Changing a nanobody against a cyanobacterial plasmid stabilization system protein

The target is a plasmid stabilization system protein from Cyanobacteriota: MNYRLIIKDRATQDLRLLANYILVNGNSDVAVKFLNAAEMTFVQLQKTPGMGKVTQLVVSSLGKIRQWRIKDFQDYLIFYRIEDTTVEILRVFHGARDIADVLSELDEEL

The starting nanobody, numbered sequentially along its chain, is: QVQLVESGGGLVQPGRSLRLSCAASGYPFAIIRVAWYRQAPGKQRELVASIDPFGSPNYADSVKGRFTISRDNGKNTVYLQMNSLKPEDTAVYYCNVGVPGYWGQGTQVTVSS

Predicted structure:
């Protein structure tokens, strides 16, 4: 099955903010590795989108939202959905966030 | 669909300058590393310069001090300013984006008297 990959603008913003945080509190090498790892993980999700854990079976307008951790950066979660033959990357959060809060934000944003 | 389009190549005399552009679409440009490669006839493709998402450049030794890579995330475009061009810089120049490995079609640069 060939899926299209769409990375929503908000997910790109999330990644930039998280990477800037890593840059400020670490170094540019780690921040670049984080962004590369996110890209690698997006490619993996594009190939096998069903592998992510379903976080909520139904959100009013969104359907099933899935989550998957960023390779080598296990504290960071990608939230995505499968629409027909498209994998949509919706948000990226640090894993300490309350899942209920994350799902509420996704419903409001989408 | 990801598309990378190079432009700005041409025929120039030694010592002159060219500015190459790589316009990207269909991918989140602001979070990716972008690189310029070149391939001369009969040779392997080689890295010329790269720039990370934070604007930090890296250069091949053969072009240091003559070429400058930069990026404009607002225009989803990477530039290669090539000064003091030499005949040895003659090649097809390709734009490449990081982990997915997307390539443009290339733009010809010819430096000849």

All structures and binding effects here are computed, and only experiments could confirm them.

Trial 1. We put tyrosine in place of the nanobody's Ile32, isoleucine in place of Pro53 and asparagine in place of Val99, and the calculation strongly disfavors the result. In the parent sequence, Ile32 in CDR1 grazes the target's Glu39, while Pro53 in CDR2 rests on Leu35 and hydrogen-bonds to Arg16 through the backbone. Val99 in CDR3 lies against the target's Asn36, Glu39 and Met40. The variant cannot be placed reliably, so we cannot tell which change is responsible.

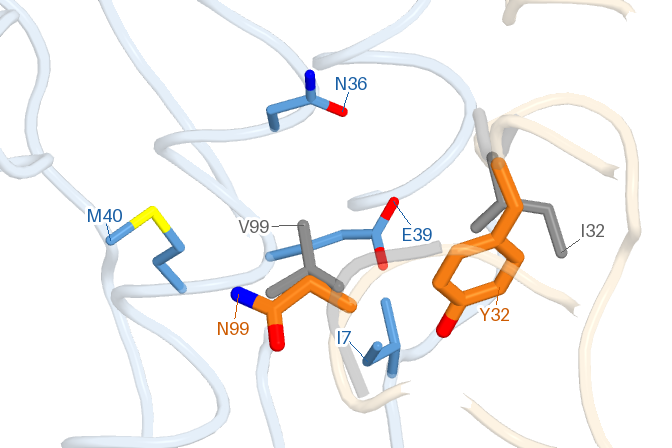
Val99 to asparagine and Ile32 to tyrosine near target Asn36, Glu39 and Met40, overlaid on the earlier pose, with old side chains gray, new ones orange and target residues blue. In every panel, a dashed line is a polar contact in that particular model; some don't hold up in repeat predictions, and the text doesn't count them.

Trial 2. Serine in place of Ala30, alanine in place of Val34 and isoleucine in place of Val99 are predicted to stabilize the complex greatly. Ser30 keeps alanine's contact and backbone hydrogen bond with target Arg16, and position 34 has no steady contact before or after. Ile99 meets the same target residues as valine and adds a backbone hydrogen bond to Glu39. Its extra carbon may fill the space beside Met40 better, though its contribution is not isolated. We carry all three changes forward.

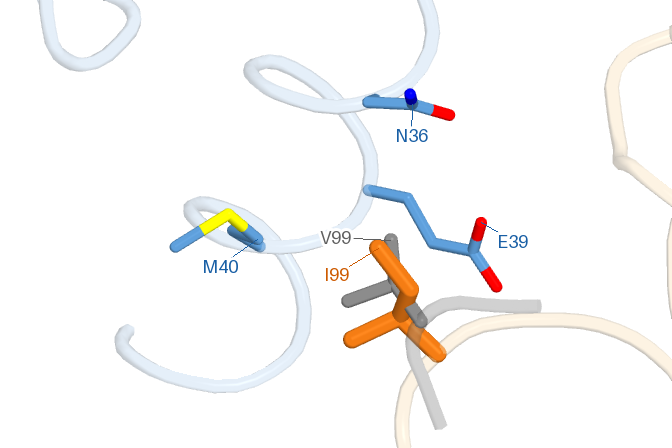
Val99 to isoleucine, beside target Asn36, Glu39 and Met40.

Trial 3. With leucine in place of Tyr27, glycine in place of Ile31 and tyrosine in place of Ile99, we get a much poorer predicted binder. Tyr27 in CDR1 ordinarily lies against target Ile7 and Glu39 and hydrogen-bonds to the latter, while Ile31 covers Leu15, Arg16 and Leu35. The variant sits differently: Leu27 meets the target's Leu23, Val32 and Leu35, Gly31 makes a backbone hydrogen bond to Asn36, and Tyr99 reaches Ile7. Losing the hydroxyl at 27 and the side chain at 31 may help unseat the original arrangement.

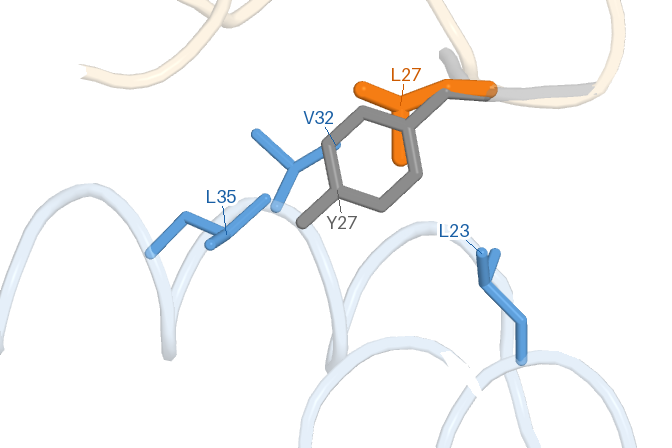
Tyr27 to leucine near target Leu23, Val32 and Leu35, with the old binder overlaid on the new pose.

Trial 4. Next come glutamine in place of Ser30, isoleucine in place of Phe54 and tyrosine in place of Ile99, and the predicted effect is strongly negative. No dependable pose emerges. In the parent sequence, Phe54 in CDR2 spreads over a hydrophobic patch that includes the target's Leu23, Ala31, Val32 and Leu35. Isoleucine may cover it less well than a flat ring, and the larger residues at 30 and 99 may be crowded.

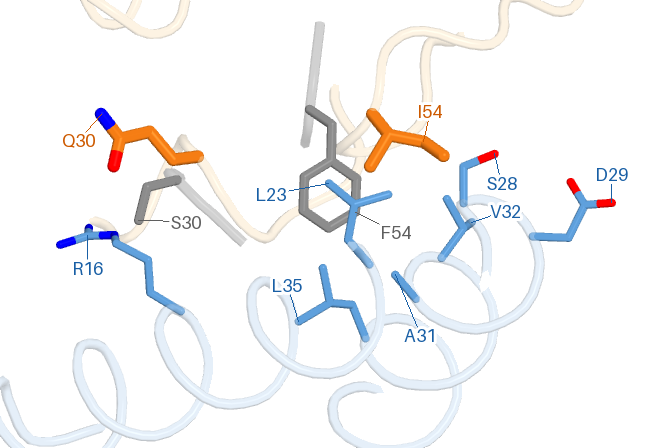
Phe54 to isoleucine and Ser30 to glutamine, with target Arg16, Leu23, Ala31, Val32 and Leu35.

Trial 5. Aspartate in place of Ile31 and lysine in place of Ile99 are predicted to destabilize the complex severely. On paper, aspartate could pair with target Arg16 and lysine with Glu39, but the variant has no trustworthy placement. Both isoleucines also touch hydrophobic side chains, Leu15 and Leu35 for one and Met40 for the other, where burying a charge is probably costly.

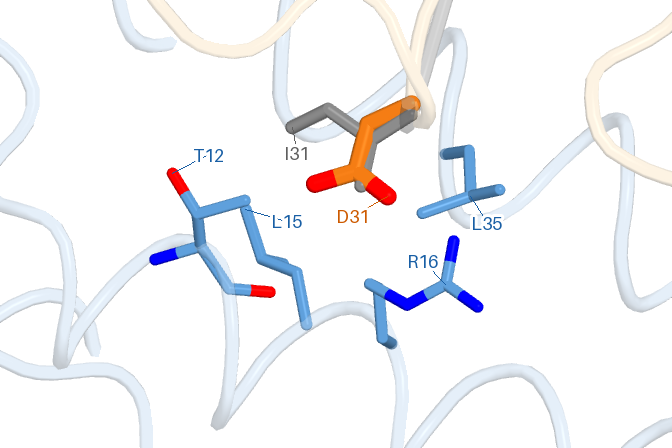
Ile31 to aspartate among target Thr12, Leu15, Arg16 and Leu35, overlaid on the earlier pose.

Trial 6. Valine in place of Ile31 and valine in place of Ile32 make a better predicted binder. Val31 retains the target's Leu15, Arg16 and Leu35 and adds Thr12. The nanobody's Val32 now rests against Glu39, which isoleucine only brushed. Each side chain loses a carbon but stays branched and nonpolar, perhaps letting CDR1 settle closer to the target's helices. Both changes join the parent sequence.

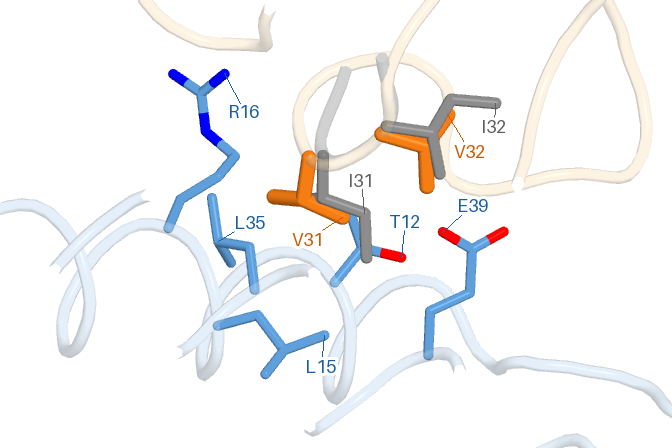
Ile31 and Ile32 to valine, with target Thr12, Leu15, Arg16, Leu35 and Glu39.

Trial 7. Here the nanobody has isoleucine in place of Pro28, arginine in place of Val32 and serine in place of Pro53, and the predicted effect is negative. The pose shifts, and Ile28 leaves proline's site on target Ile7 and Thr12 for Leu35, Glu39 and Phe42. Arg32 forms a salt bridge with Glu39 and a hydrogen bond to Asn36, while Ser53 trades Leu35 for a hydrogen bond to Arg16. Tyr27 gains Leu5 and Val43 but exchanges its usual hold on Glu39 for a backbone hydrogen bond, and Asp52 loses the target's Val32. The new polar contacts apparently fail to repay the disturbed fit.

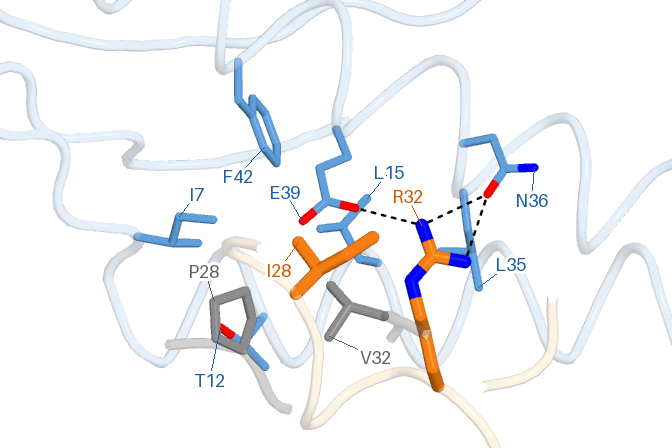
Pro28 to isoleucine and Val32 to arginine, with target Ile7, Thr12, Leu35, Asn36, Glu39 and Phe42.

Trial 8. Glutamine in place of Pro28, together with arginine in place of Ile99, is heavily disfavored by the calculation. The pose is left uncertain. Both changes put long, polar side chains where compact nonpolar ones meet target Ile7 and Met40. As with lysine, a positive charge at 99 offers no evident rescue despite the nearby Glu39.

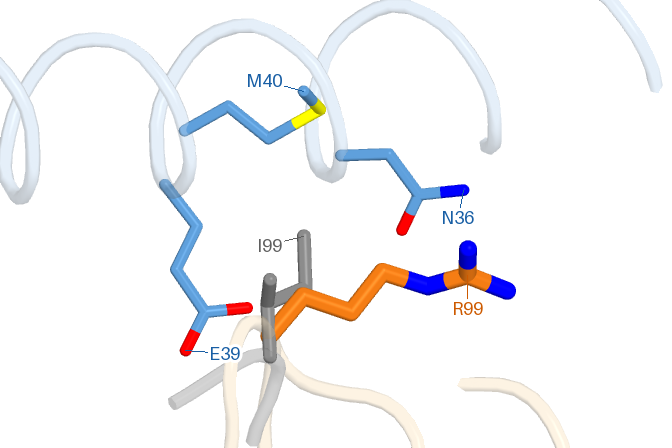
Ile99 to arginine, beside target Asn36, Glu39 and Met40.

Trial 9. We try arginine in place of Tyr27, tyrosine in place of Ser30 and glycine in place of Pro100, and obtain a far poorer predicted binder. No reliable complex is modelled. The changes remove the ring that meets target Ile7 and Glu39, the small residue that hydrogen-bonds to Arg16, and the CDR3 proline lying on Glu39 and Val43. Glycine may also loosen that loop.

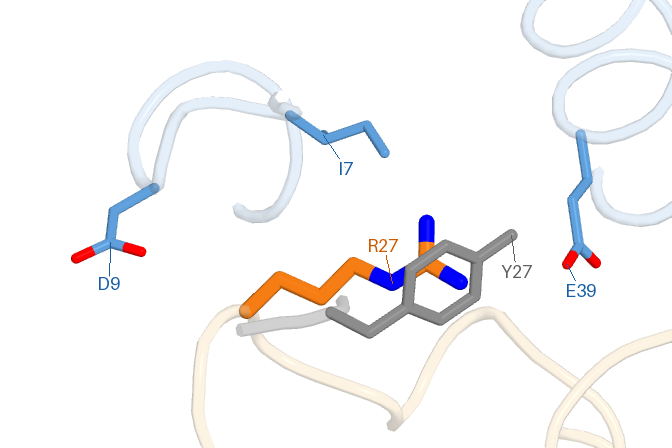
Tyr27 to arginine near target Ile7, Asp9 and Glu39, overlaid on the earlier pose.

Trial 10. For valine in place of Tyr27 and aspartate in place of Gly98, the predicted effect is large and negative. The nanobody adopts another pose, with Val27 only skimming target Leu35 and Asn36, and Asp98 skimming Arg16. Valine cannot supply tyrosine's hydrogen bond. Since Gly98 in CDR3 lightly touches Glu39 in the parent sequence, an acid there may also be repelled.

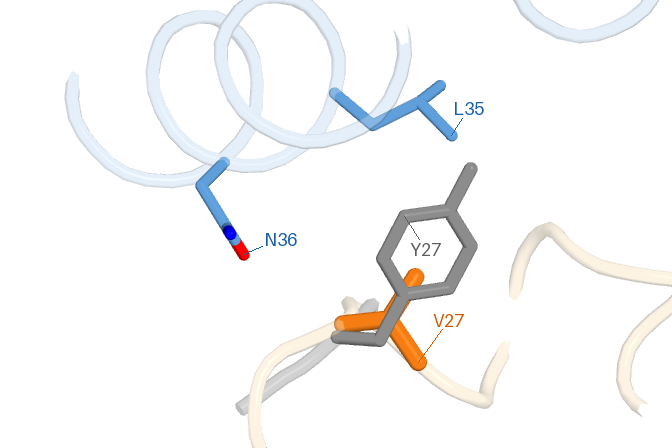
Tyr27 to valine near target Leu35 and Asn36, with the old binder overlaid on the new pose.

Trial 11. Leucine in place of the nanobody's Val32 and leucine in place of Pro53 are predicted to destabilize the complex markedly. Both positions remain nonpolar, yet the variant finds no convincing pose. There may be little spare room against target Glu39 and Leu35, or CDR2 may need proline's constrained backbone.

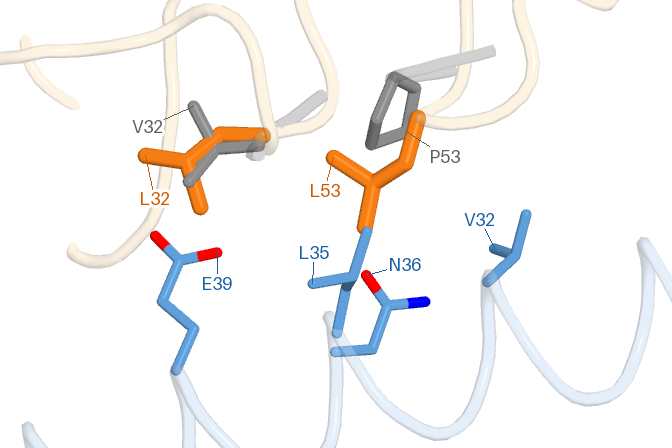
Pro53 and Val32 to leucine near target Val32, Leu35, Asn36 and Glu39, overlaid on the earlier pose.

Trial 12. With serine in place of Tyr27 and tyrosine in place of Phe54, the design is strongly disfavored by the calculation. Its placement is unresolved. Serine keeps a hydroxyl but is probably too short to span target Ile7 and Glu39. Tyrosine keeps the ring at 54 but brings a polar group to the hydrophobic patch around Leu23.

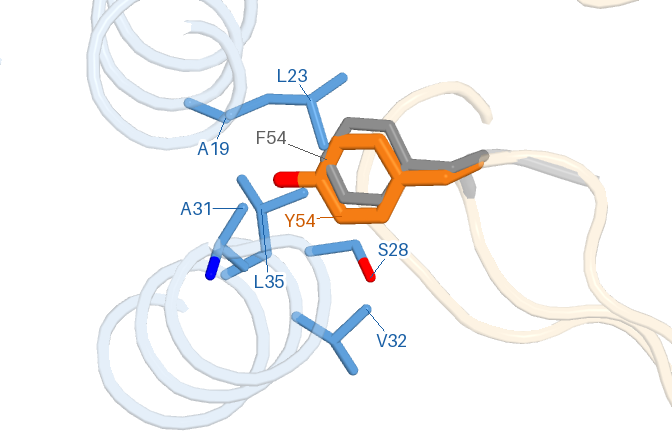
Phe54 to tyrosine near target Leu23, Ala31, Val32 and Leu35, overlaid on the earlier pose.

Trial 13. Isoleucine in place of Pro28 and valine in place of Ile99 give a much poorer predicted binder. Ile28 keeps target Ile7 and Thr12 and adds Phe42. Val99 keeps Asn36, Glu39 and Met40, and even the backbone hydrogen bond, so that bond does not require isoleucine. The contacts do not explain this outcome, though loop rigidity at 28 or side-chain volume at 99 may matter.

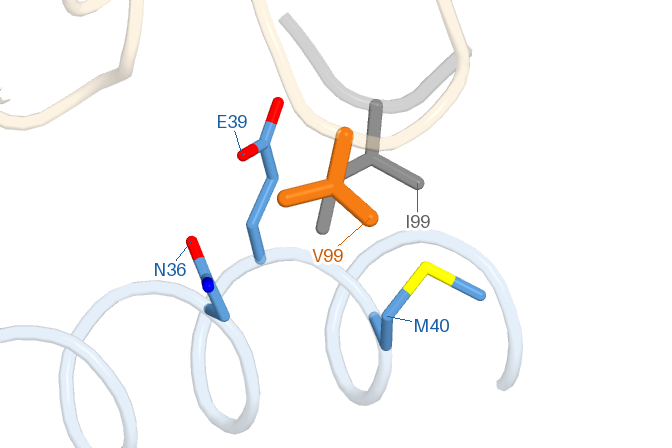
Ile99 to valine, beside target Asn36, Glu39 and Met40.

Trial 14. Now the nanobody takes alanine in place of Val31, proline in place of Val32 and tyrosine in place of Phe54, and the predicted effect is sharply negative. We have no credible pose to inspect. Alanine offers less surface to target Leu15 and Leu35, proline may distort CDR1 beside Glu39, and tyrosine again adds a hydroxyl at the hydrophobic patch.

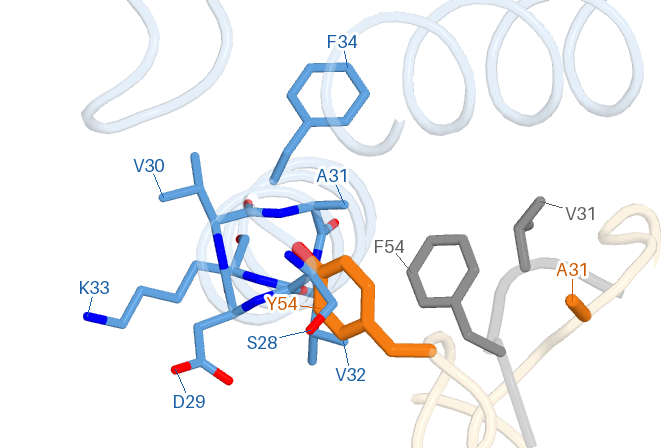
Phe54 to tyrosine and Val31 to alanine, with target residues Ser28 through Phe34, overlaid on the earlier pose.

Trial 15. Arginine in place of Pro28 and leucine in place of Val31 are predicted to destabilize the complex substantially. Arg28 keeps target Ile7 and forms a salt bridge with Glu39, but gives up Thr12, and Leu31 loses Leu35. Meanwhile, the nanobody's Tyr27 and Val32 both lose their hold on Glu39. The salt bridge seems to displace that glutamate's existing partners.

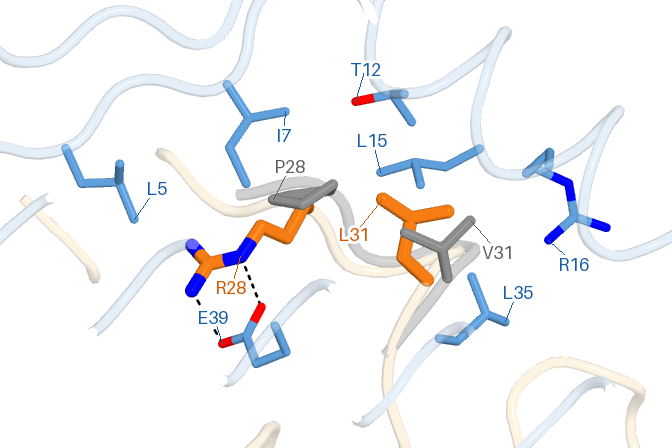
Val31 to leucine and Pro28 to arginine, with target Ile7, Thr12, Leu15, Arg16, Leu35 and Glu39.

Trial 16. The calculation strongly disfavors arginine in place of Tyr27 combined with proline in place of Ile99. Arg27 touches target Leu5 and Ile7 and forms a salt bridge with Glu39. Pro99 retains Asn36 and Met40 but loses Glu39, including the hydrogen bond, plausibly because proline has no backbone NH. Pro28 and Val31 also come away from target Thr12, and Asp52 from the target's Val32, suggesting a looser fit overall.

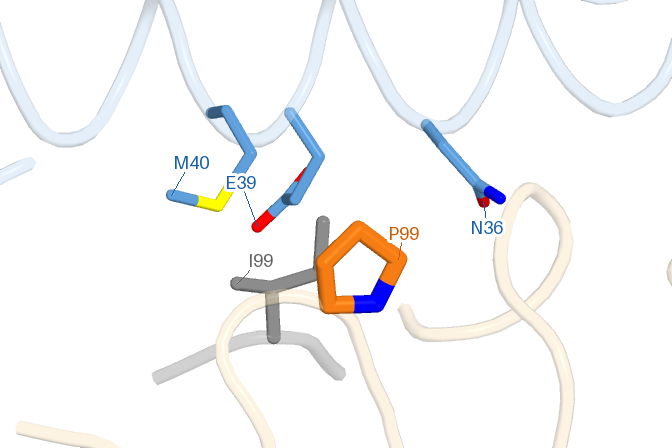
Ile99 to proline, beside target Asn36, Glu39 and Met40.

Trial 17. Valine in place of Pro28, asparagine in place of Asp52 and serine in place of Gly98 yield a far poorer predicted binder. In the parent sequence these positions meet target Ile7 and Thr12, target Val32, and, faintly, Glu39, respectively. The variant has no well-defined pose, so contacts cannot explain the loss. Replacing proline and glycine may alter the shapes of their loops.

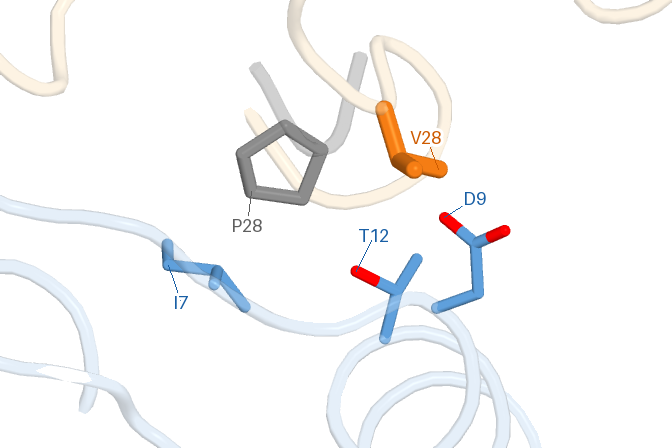
Pro28 to valine, near target Ile7, Asp9 and Thr12.

The best design comes from trial 6 and carries Ser30, Val31, Val32, Ala34 and Ile99. It is a far better predicted binder than the start, with a confidently modelled interface: QVQLVESGGGLVQPGRSLRLSCAASGYPFSVVRAAWYRQAPGKQRELVASIDPFGSPNYADSVKGRFTISRDNGKNTVYLQMNSLKPEDTAVYYCNVGIPGYWGQGTQVTVSS

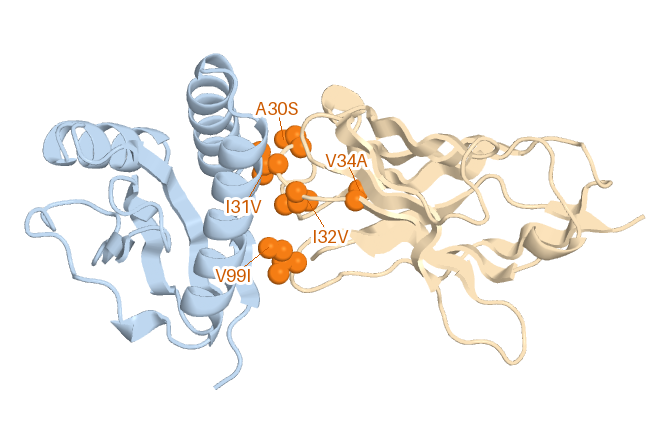
The final complex, with the target pale blue, the nanobody pale orange and side chains that differ from the start as orange spheres.

So what does this target want? The predictions favor compact, largely nonpolar side chains against its helices. These are valine at nanobody position 31 for Thr12, Leu15, Arg16 and Leu35, valine at 32 for Glu39, and isoleucine at 99 for Asn36, Glu39 and Met40. They favor keeping two rings: Phe54 on the target's Leu23, Ala31, Val32 and Leu35, and Tyr27 between Ile7 and Glu39. Hydrogen bonds from Tyr27 and the backbone of Ile99 engage Glu39, and the small Ser30 bonds to Arg16. Prolines at 28, 53 and 100 complete the surface, with Asp52 against the target's Val32.

The predictions disfavor variants that bring in new charges, even when a salt bridge to Glu39 forms, as well as those with bulkier residues at 30 or 32, or without those rings, prolines or Gly98. Because every trial combines changes, these preferences describe combinations more securely than any single position.